User: The target is a PAS domain-containing protein from Planctomycetota.

Target sequence: MNNKNISSAKDESKTSPDVQDVKGWYEYEPSYDGVIIHINSAGARLFGFASPDDVIGKKINELYAHPFDHEKTLSMLFRDGQVNGFYTLMKTKSGKLFFIRQSSTLVTEGLYKCPLKVKNEFESIQASLSL

Starting minibinder: MKELIEKLMERRELAKSAEFSFASFEPEDRKEAEYLFNFFAVMVEEGDEEKLANRLKSYTPEQRAQIEEIIDRFDELMEKYLEELGQ

All structures and outcomes discussed here are computed predictions, not laboratory measurements.

What does R73V do in the binder's fourth helix?

Expert: Arg73 starts out resting against target Leu129. With valine, predicted binding is about the same. Val73 has no steady partner, which suggests that the original contact contributes little. The starting design remains the baseline.

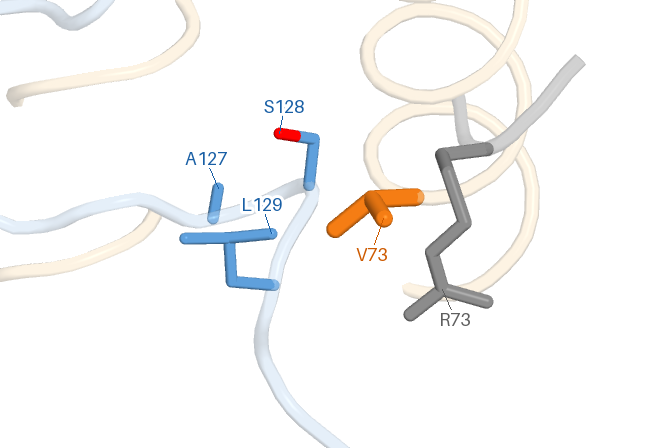
R73V near target Ala127, Ser128 and Leu129, with the old side chain gray, the new one orange and target residues blue. Only one of the repeated predictions is pictured each time, with dashes for its possible hydrogen bonds; the text counts only contacts that most of the models share.

User: What about Y59F, in the loop after helix 3?

Expert: Tyr59 lies against target Ala65. Predicted affinity is essentially unchanged, so the baseline stays. Phe59 keeps that contact, implying that the ring does the packing and the hydroxyl is dispensable.

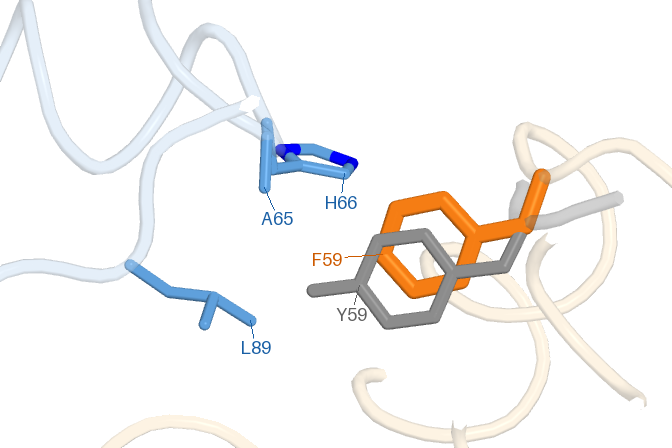
Y59F beside target Ala65, His66 and Leu89.

User: And E32F, in helix 2?

Expert: Glu32 only grazes target Ser128. The design is predicted to bind about as well as the baseline and is not kept. Phe32 reaches target Leu129, but this hydrophobic contact brings no evident gain.

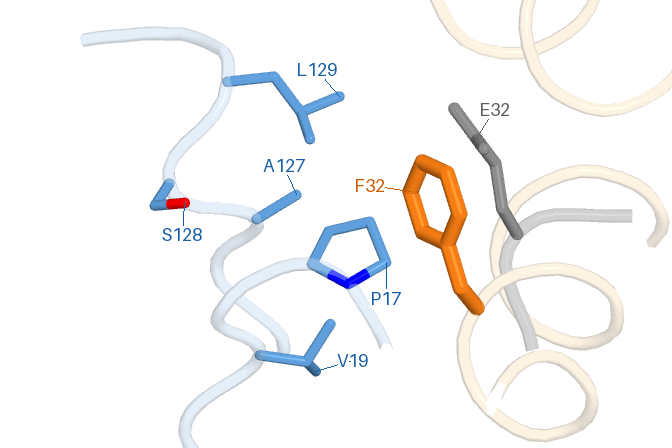
E32F with target Pro17, Val19, Ser128 and Leu129.

User: How does the loop respond to Y59R?

Expert: This replaces the ring that meets target Ala65. Predicted binding is far weaker, and Tyr59 stays. The binder cannot be placed reliably, so its new contacts are unknown. Since phenylalanine is tolerated, the site probably prefers an aromatic ring to a flexible, charged chain.

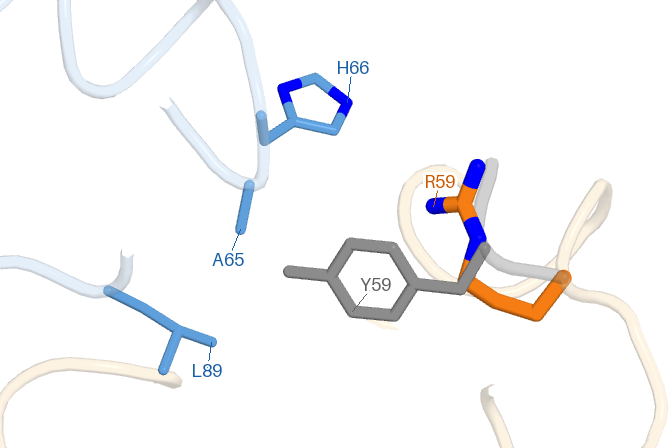
Y59R laid onto the baseline pose, near target Ala65, His66 and Leu89.

User: What happens with N38Q, in helix 2?

Expert: Asn38 sits against target Tyr87 and Phe99. The design is predicted to bind much more tightly and becomes the baseline. Gln38 touches the same two rings, so the contacts alone do not explain the gain. Its extra methylene may let the amide settle more comfortably against the target's strands.

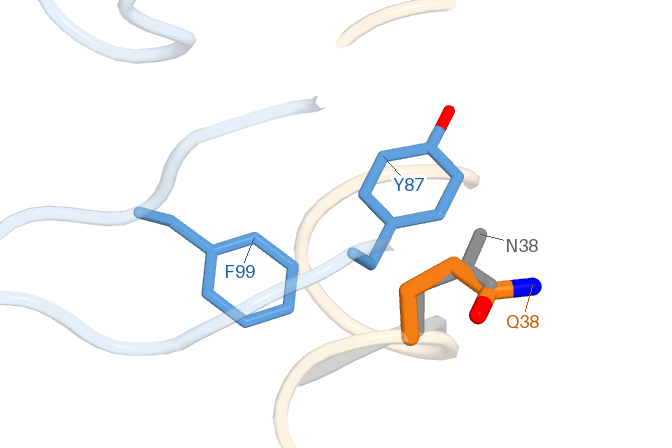
N38Q beside target Tyr87 and Phe99.

User: What about N54A in helix 3 together with R73K in helix 4?

Expert: Neither Asn54 nor Arg73 has a steady target contact in this baseline. Predicted affinity is higher, and both substitutions are carried forward. Ala54 meets target Phe68, while Lys73 lies along target Leu131 and hydrogen-bonds to its backbone. Binder Tyr35 also trades target Phe99 for Tyr87. Either the small nonpolar contact or the new hydrogen bond could help, but their effects cannot be separated.

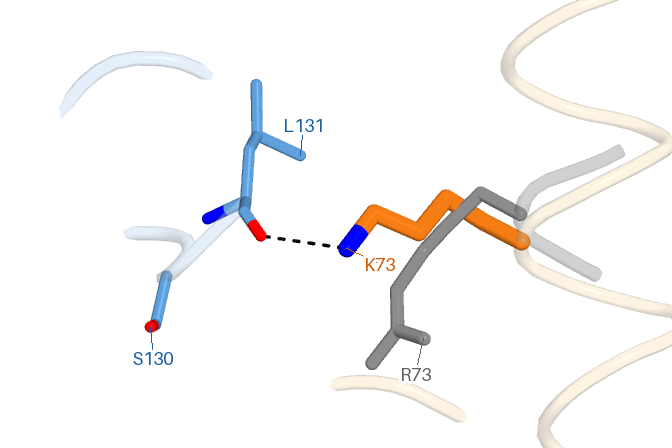
R73K beside target Ser130 and Leu131.

User: How does Q63T fare in helix 4?

Expert: Gln63 hydrogen-bonds to the backbone of target Gly95 and touches target Leu97. Threonine makes a much poorer predicted binder, so glutamine stays. No dependable pose emerges, but a short, branched side chain plausibly cannot span the distance to that backbone.

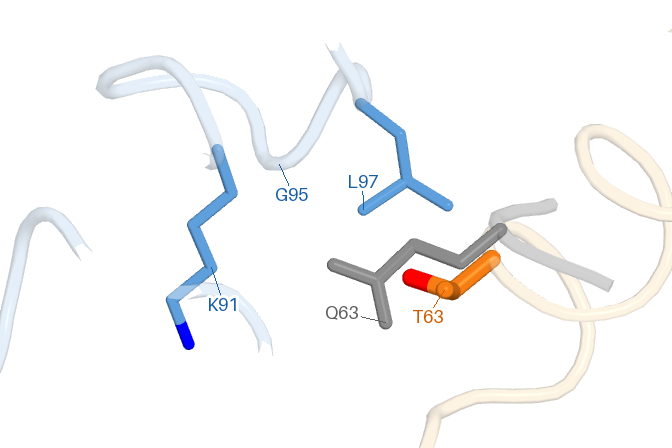
Q63T near target Lys91, Gly95 and Leu97.

User: And E34D, in helix 2?

Expert: Glu34 forms a hydrogen bond with target Tyr87. The substitution is expected to hurt binding and is dropped. Asp34 keeps both the charge and the bond, leaving no obvious explanation, though the shorter chain may make that bond with poorer geometry.

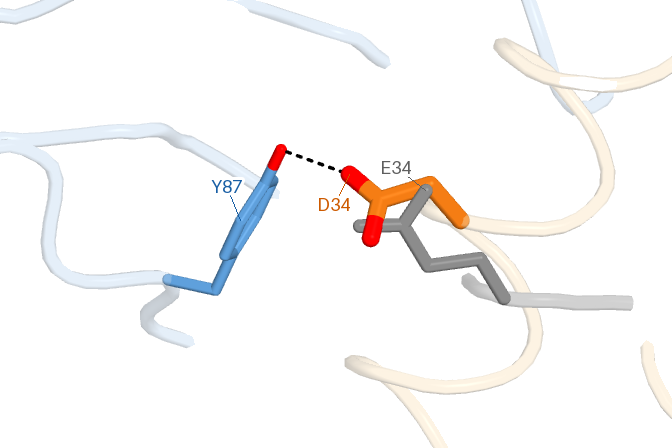
E34D beside target Tyr87.

User: What does R55Y do in helix 3?

Expert: Arg55 leans on target His66 and forms a salt bridge with target Asp69. Predicted affinity is far lower, and the baseline holds. The design has no trustworthy placement on the target. Neutral tyrosine cannot make the salt bridge, which is a likely cause.

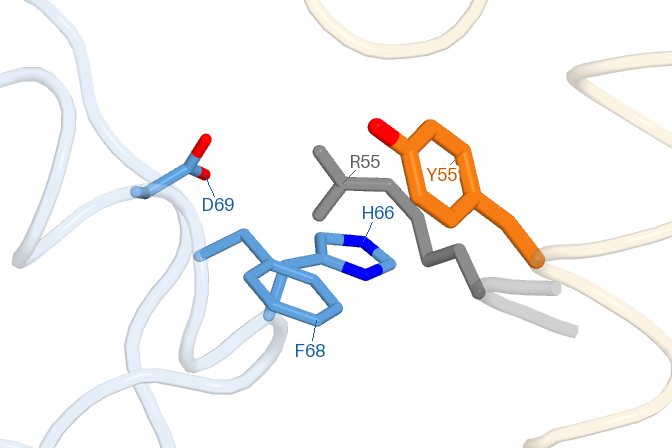
R55Y near target His66, Phe68 and Asp69.

User: What about V42L, in helix 2?

Expert: Val42 fits against target Tyr87 and Phe99. With leucine the design is predicted to bind more weakly, so valine stays. Leu42 keeps both partners and adds target Thr88, but binder Glu34 loses its hydrogen bond to target Tyr87. Binder Tyr35 moves from target Tyr87 to Phe99, and binder Tyr59 from target Ala65 to Leu97. The extra bulk seems to unsettle contacts elsewhere.

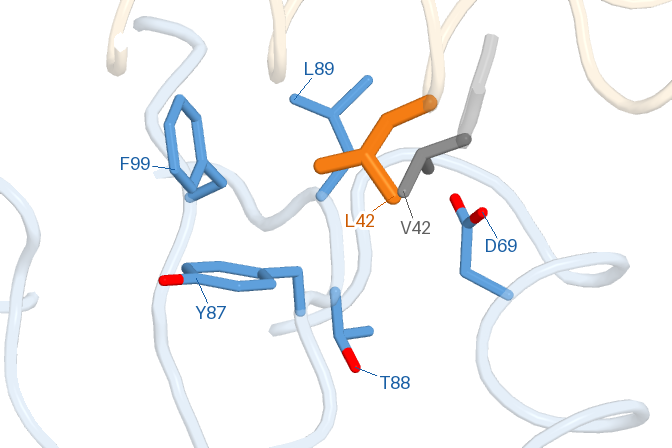
V42L among target Tyr87, Thr88, Leu89 and Phe99.

User: And Y35A, in the same helix?

Expert: Tyr35 touches target Tyr87, Ile125 and Leu129. Predicted binding is stronger with alanine, and this becomes the baseline. The pose shifts, placing Ala35 against target Tyr87 and Phe99. Binder Lys31 gains a salt bridge to target Glu123, while binder Glu34 and Leu36 gain packing against target Tyr87 and Phe99, respectively. In exchange, binder Gln38 leaves Phe99 and binder Val42 leaves both rings. Removing a large side chain probably lets the helix seat better.

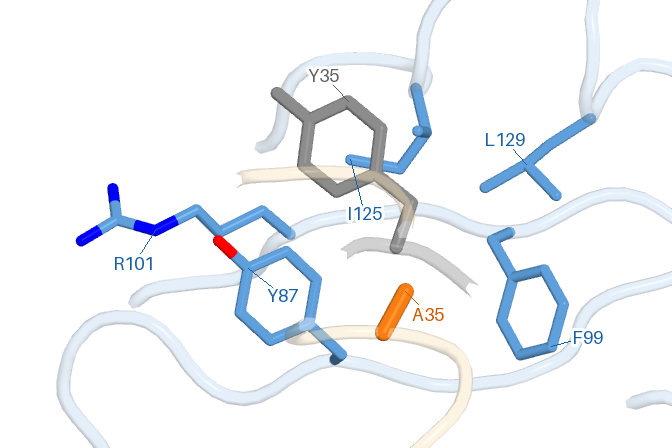
Y35A with target Tyr87, Phe99, Ile125 and Leu129.

User: What does L36R do next door?

Expert: Leu36 now rests on target Phe99. Arginine gives a poorer predicted binder and is not kept. Arg36 finds no stable partner, and the pose shifts. Binder Gln38 and Val42 regain their earlier ring contacts, but binder Glu32 leaves target Leu129, and binder Glu34 and Ala35 stop packing against target Tyr87. Leucine's nonpolar contact may help hold the helix in place.

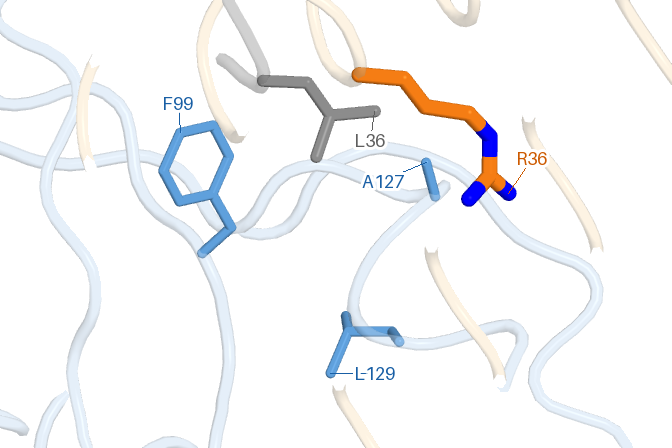
L36R near target Phe99, Ala127 and Leu129.

User: How about R55G, in helix 3?

Expert: Arg55 still touches target His66 and pairs with target Asp69. Predicted binding is much weaker, so arginine stays. Gly55 scarcely reaches His66, and the salt bridge is gone, although the backbone of binder Val42 gains a hydrogen bond to target Lys72. The lost side chain probably matters most, and glycine may also loosen the helix.

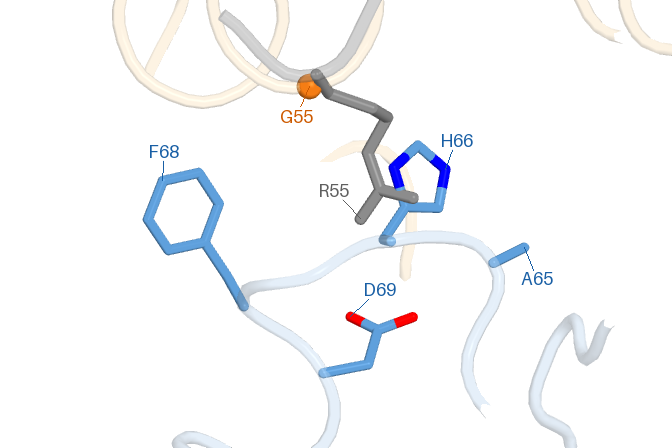
R55G with target Ala65, His66, Phe68 and Asp69.

User: And R55Y on the present baseline, with Ala35 in place?

Expert: Arg55 has the same partners, target His66 and Asp69. Predicted affinity is lower, though the drop is smaller than on the earlier baseline, and the design is set aside. Tyr55 keeps the His66 contact without the salt bridge, and binder Lys51 loses target Phe68. Together with the glycine result, this suggests that both packing and charge count.

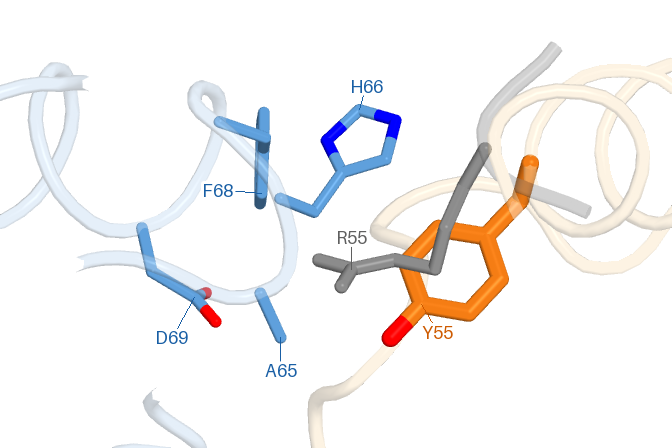
R55Y beside target Ala65, His66, Phe68 and Asp69.

User: What happens with Q38F in helix 2 plus Q66L in helix 4?

Expert: Gln38 now contacts target Phe86 and Tyr87 and hydrogen-bonds to the Tyr87 backbone. Binder Gln66 contacts target Lys96, Leu97 and Leu131 and bonds to the Leu97 backbone. The pair is expected to hurt binding severely and is not adopted. No reliable pose is found. Neither new side chain can form those hydrogen bonds, a plausible cause, but the blame cannot be assigned to either alone.

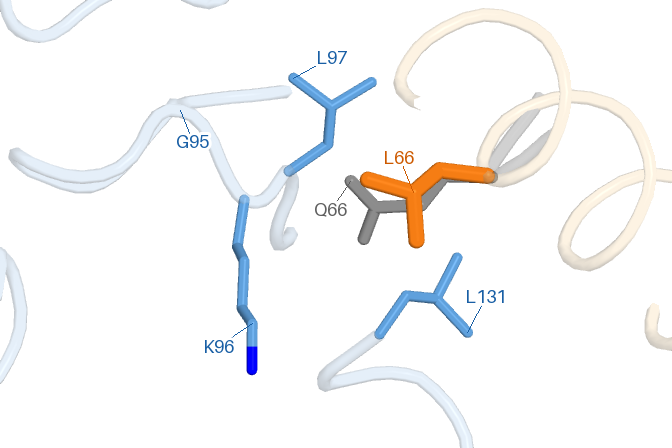
Q66L laid onto the baseline pose, near target Gly95, Lys96, Leu97 and Leu131.

User: What about Y59M in the loop with Q63D in helix 4?

Expert: Tyr59 covers target Ala65, while Gln63 bonds to the target's Gly95 backbone and touches Leu97. The design is predicted to bind far more weakly, leaving the baseline unchanged. It adopts a different pose, where Met59 merely brushes target Tyr87 and Asp63 hardly meets target Asn84. Losing the ring, losing the amide's hydrogen-bond donor, or both could be responsible.

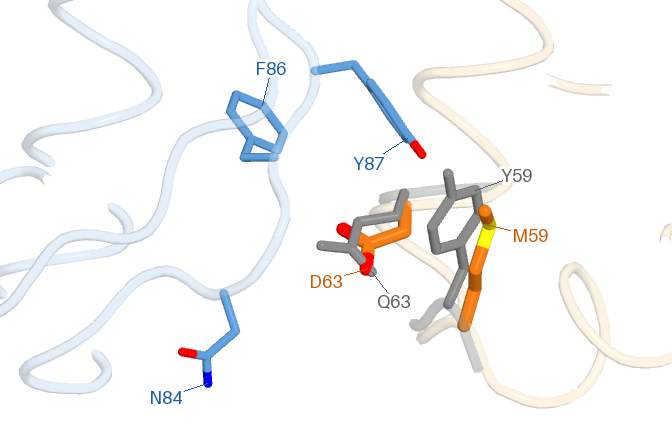
Q63D and Y59M near target Asn84, Phe86 and Tyr87, with the old binder laid onto the new pose.

User: And Q38L by itself?

Expert: Gln38 lies against target Phe86 and Tyr87 and bonds to the latter's backbone. Leucine makes a far poorer predicted binder, so glutamine stays. In a shifted pose, Leu38 touches target Tyr87 and Phe99. Binder Glu45 gains a salt bridge to target Lys72, but the binder loses Lys31's bridge to target Glu123, Glu32's contact with target Leu129 and Glu34's hydrogen bond to target Tyr87. As asparagine also does much worse, this position appears to need both glutamine's reach and its amide.

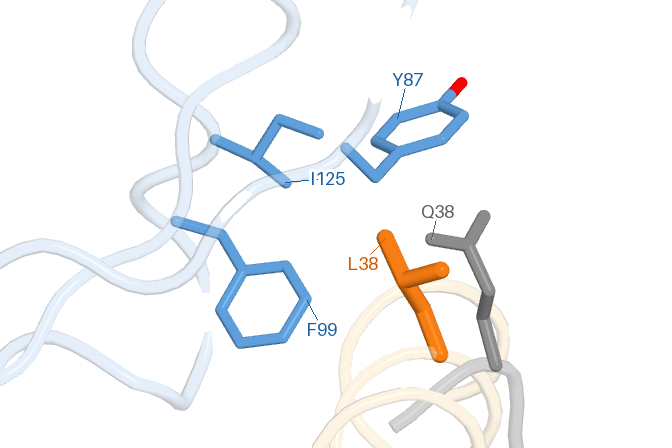
Q38L near target Tyr87, Phe99 and Ile125, with the old binder laid onto the new pose.

User: What do K31R in helix 2 and I70W in helix 4 do together?

Expert: Lys31 forms a salt bridge with target Glu123, and Ile70 nestles against target Leu89 and Phe99. Predicted affinity is much lower, and neither substitution is kept. Arg31 preserves the bridge, while Trp70 meets target Leu89, Leu97 and Gln126. The pose shifts: binder Ala35 trades target Tyr87 for Ile125, and binder Leu36 and Gln38 lose target Phe99 and Phe86, respectively. Tryptophan's bulk may displace helix 2, though a role for Arg31 cannot be excluded.

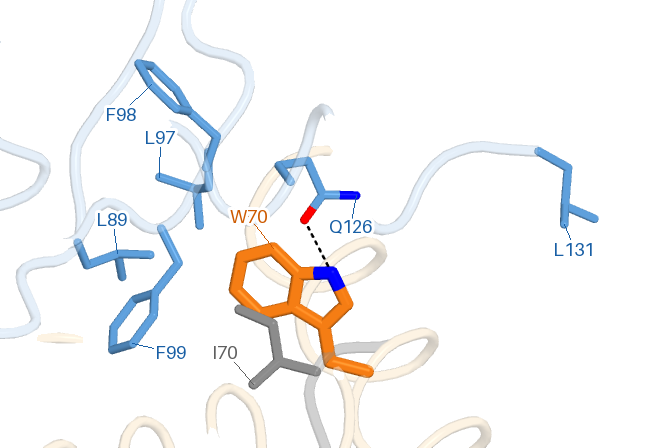
I70W among target Leu89, Leu97, Phe99 and Gln126.

User: Which design ranks highest overall?

Expert: The one carrying Y35A, N38Q, N54A and R73K, whose predicted binding is far stronger than the starting design's and whose interface is modelled with confidence.

Final sequence: MKELIEKLMERRELAKSAEFSFASFEPEDRKEAEALFQFFAVMVEEGDEEKLAARLKSYTPEQRAQIEEIIDKFDELMEKYLEELGQ

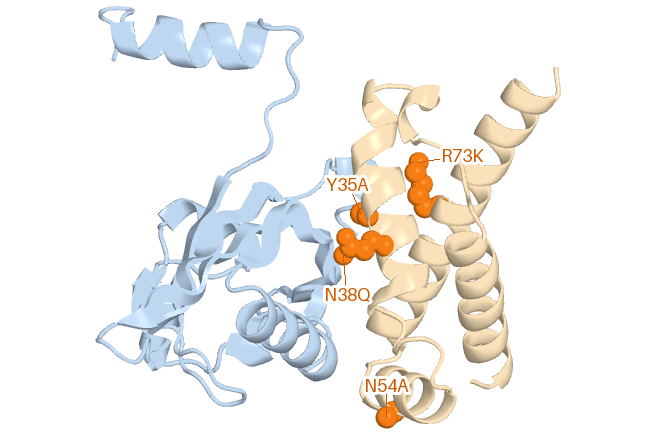
The final complex, with the target pale blue, the binder pale orange and side chains that differ from the start as orange spheres.

User: What does this target want from a binder?

Expert: The predictions favor helix 2 seated against target Tyr87 and Phe99. On the binder, that means glutamine at 38 to reach the target backbone, a small alanine at 35, nonpolar leucine at 36, glutamate over aspartate at 34 and valine over leucine at 42. Binder Lys31 pairs with target Glu123, while binder Phe39 and Ile70 cover target Leu89 and Phe99.

Elsewhere they favor binder Arg55 for target His66 and Asp69, an aromatic ring at 59 for target Ala65, and glutamines at 63 and 66 bonding to the target backbone at Gly95 and Leu97. The evidence for binder positions 31, 66 and 70 comes only from paired substitutions. Binder Ala54 and Lys73 are likewise favored as a pair, though neither keeps a steady contact in the final model.

The predictions argue against removing the positive charge at 55, putting arginine at 36 or 59, replacing the backbone-binding glutamines with shorter or nonpolar residues, and adding bulk at 35, 42 or possibly 70.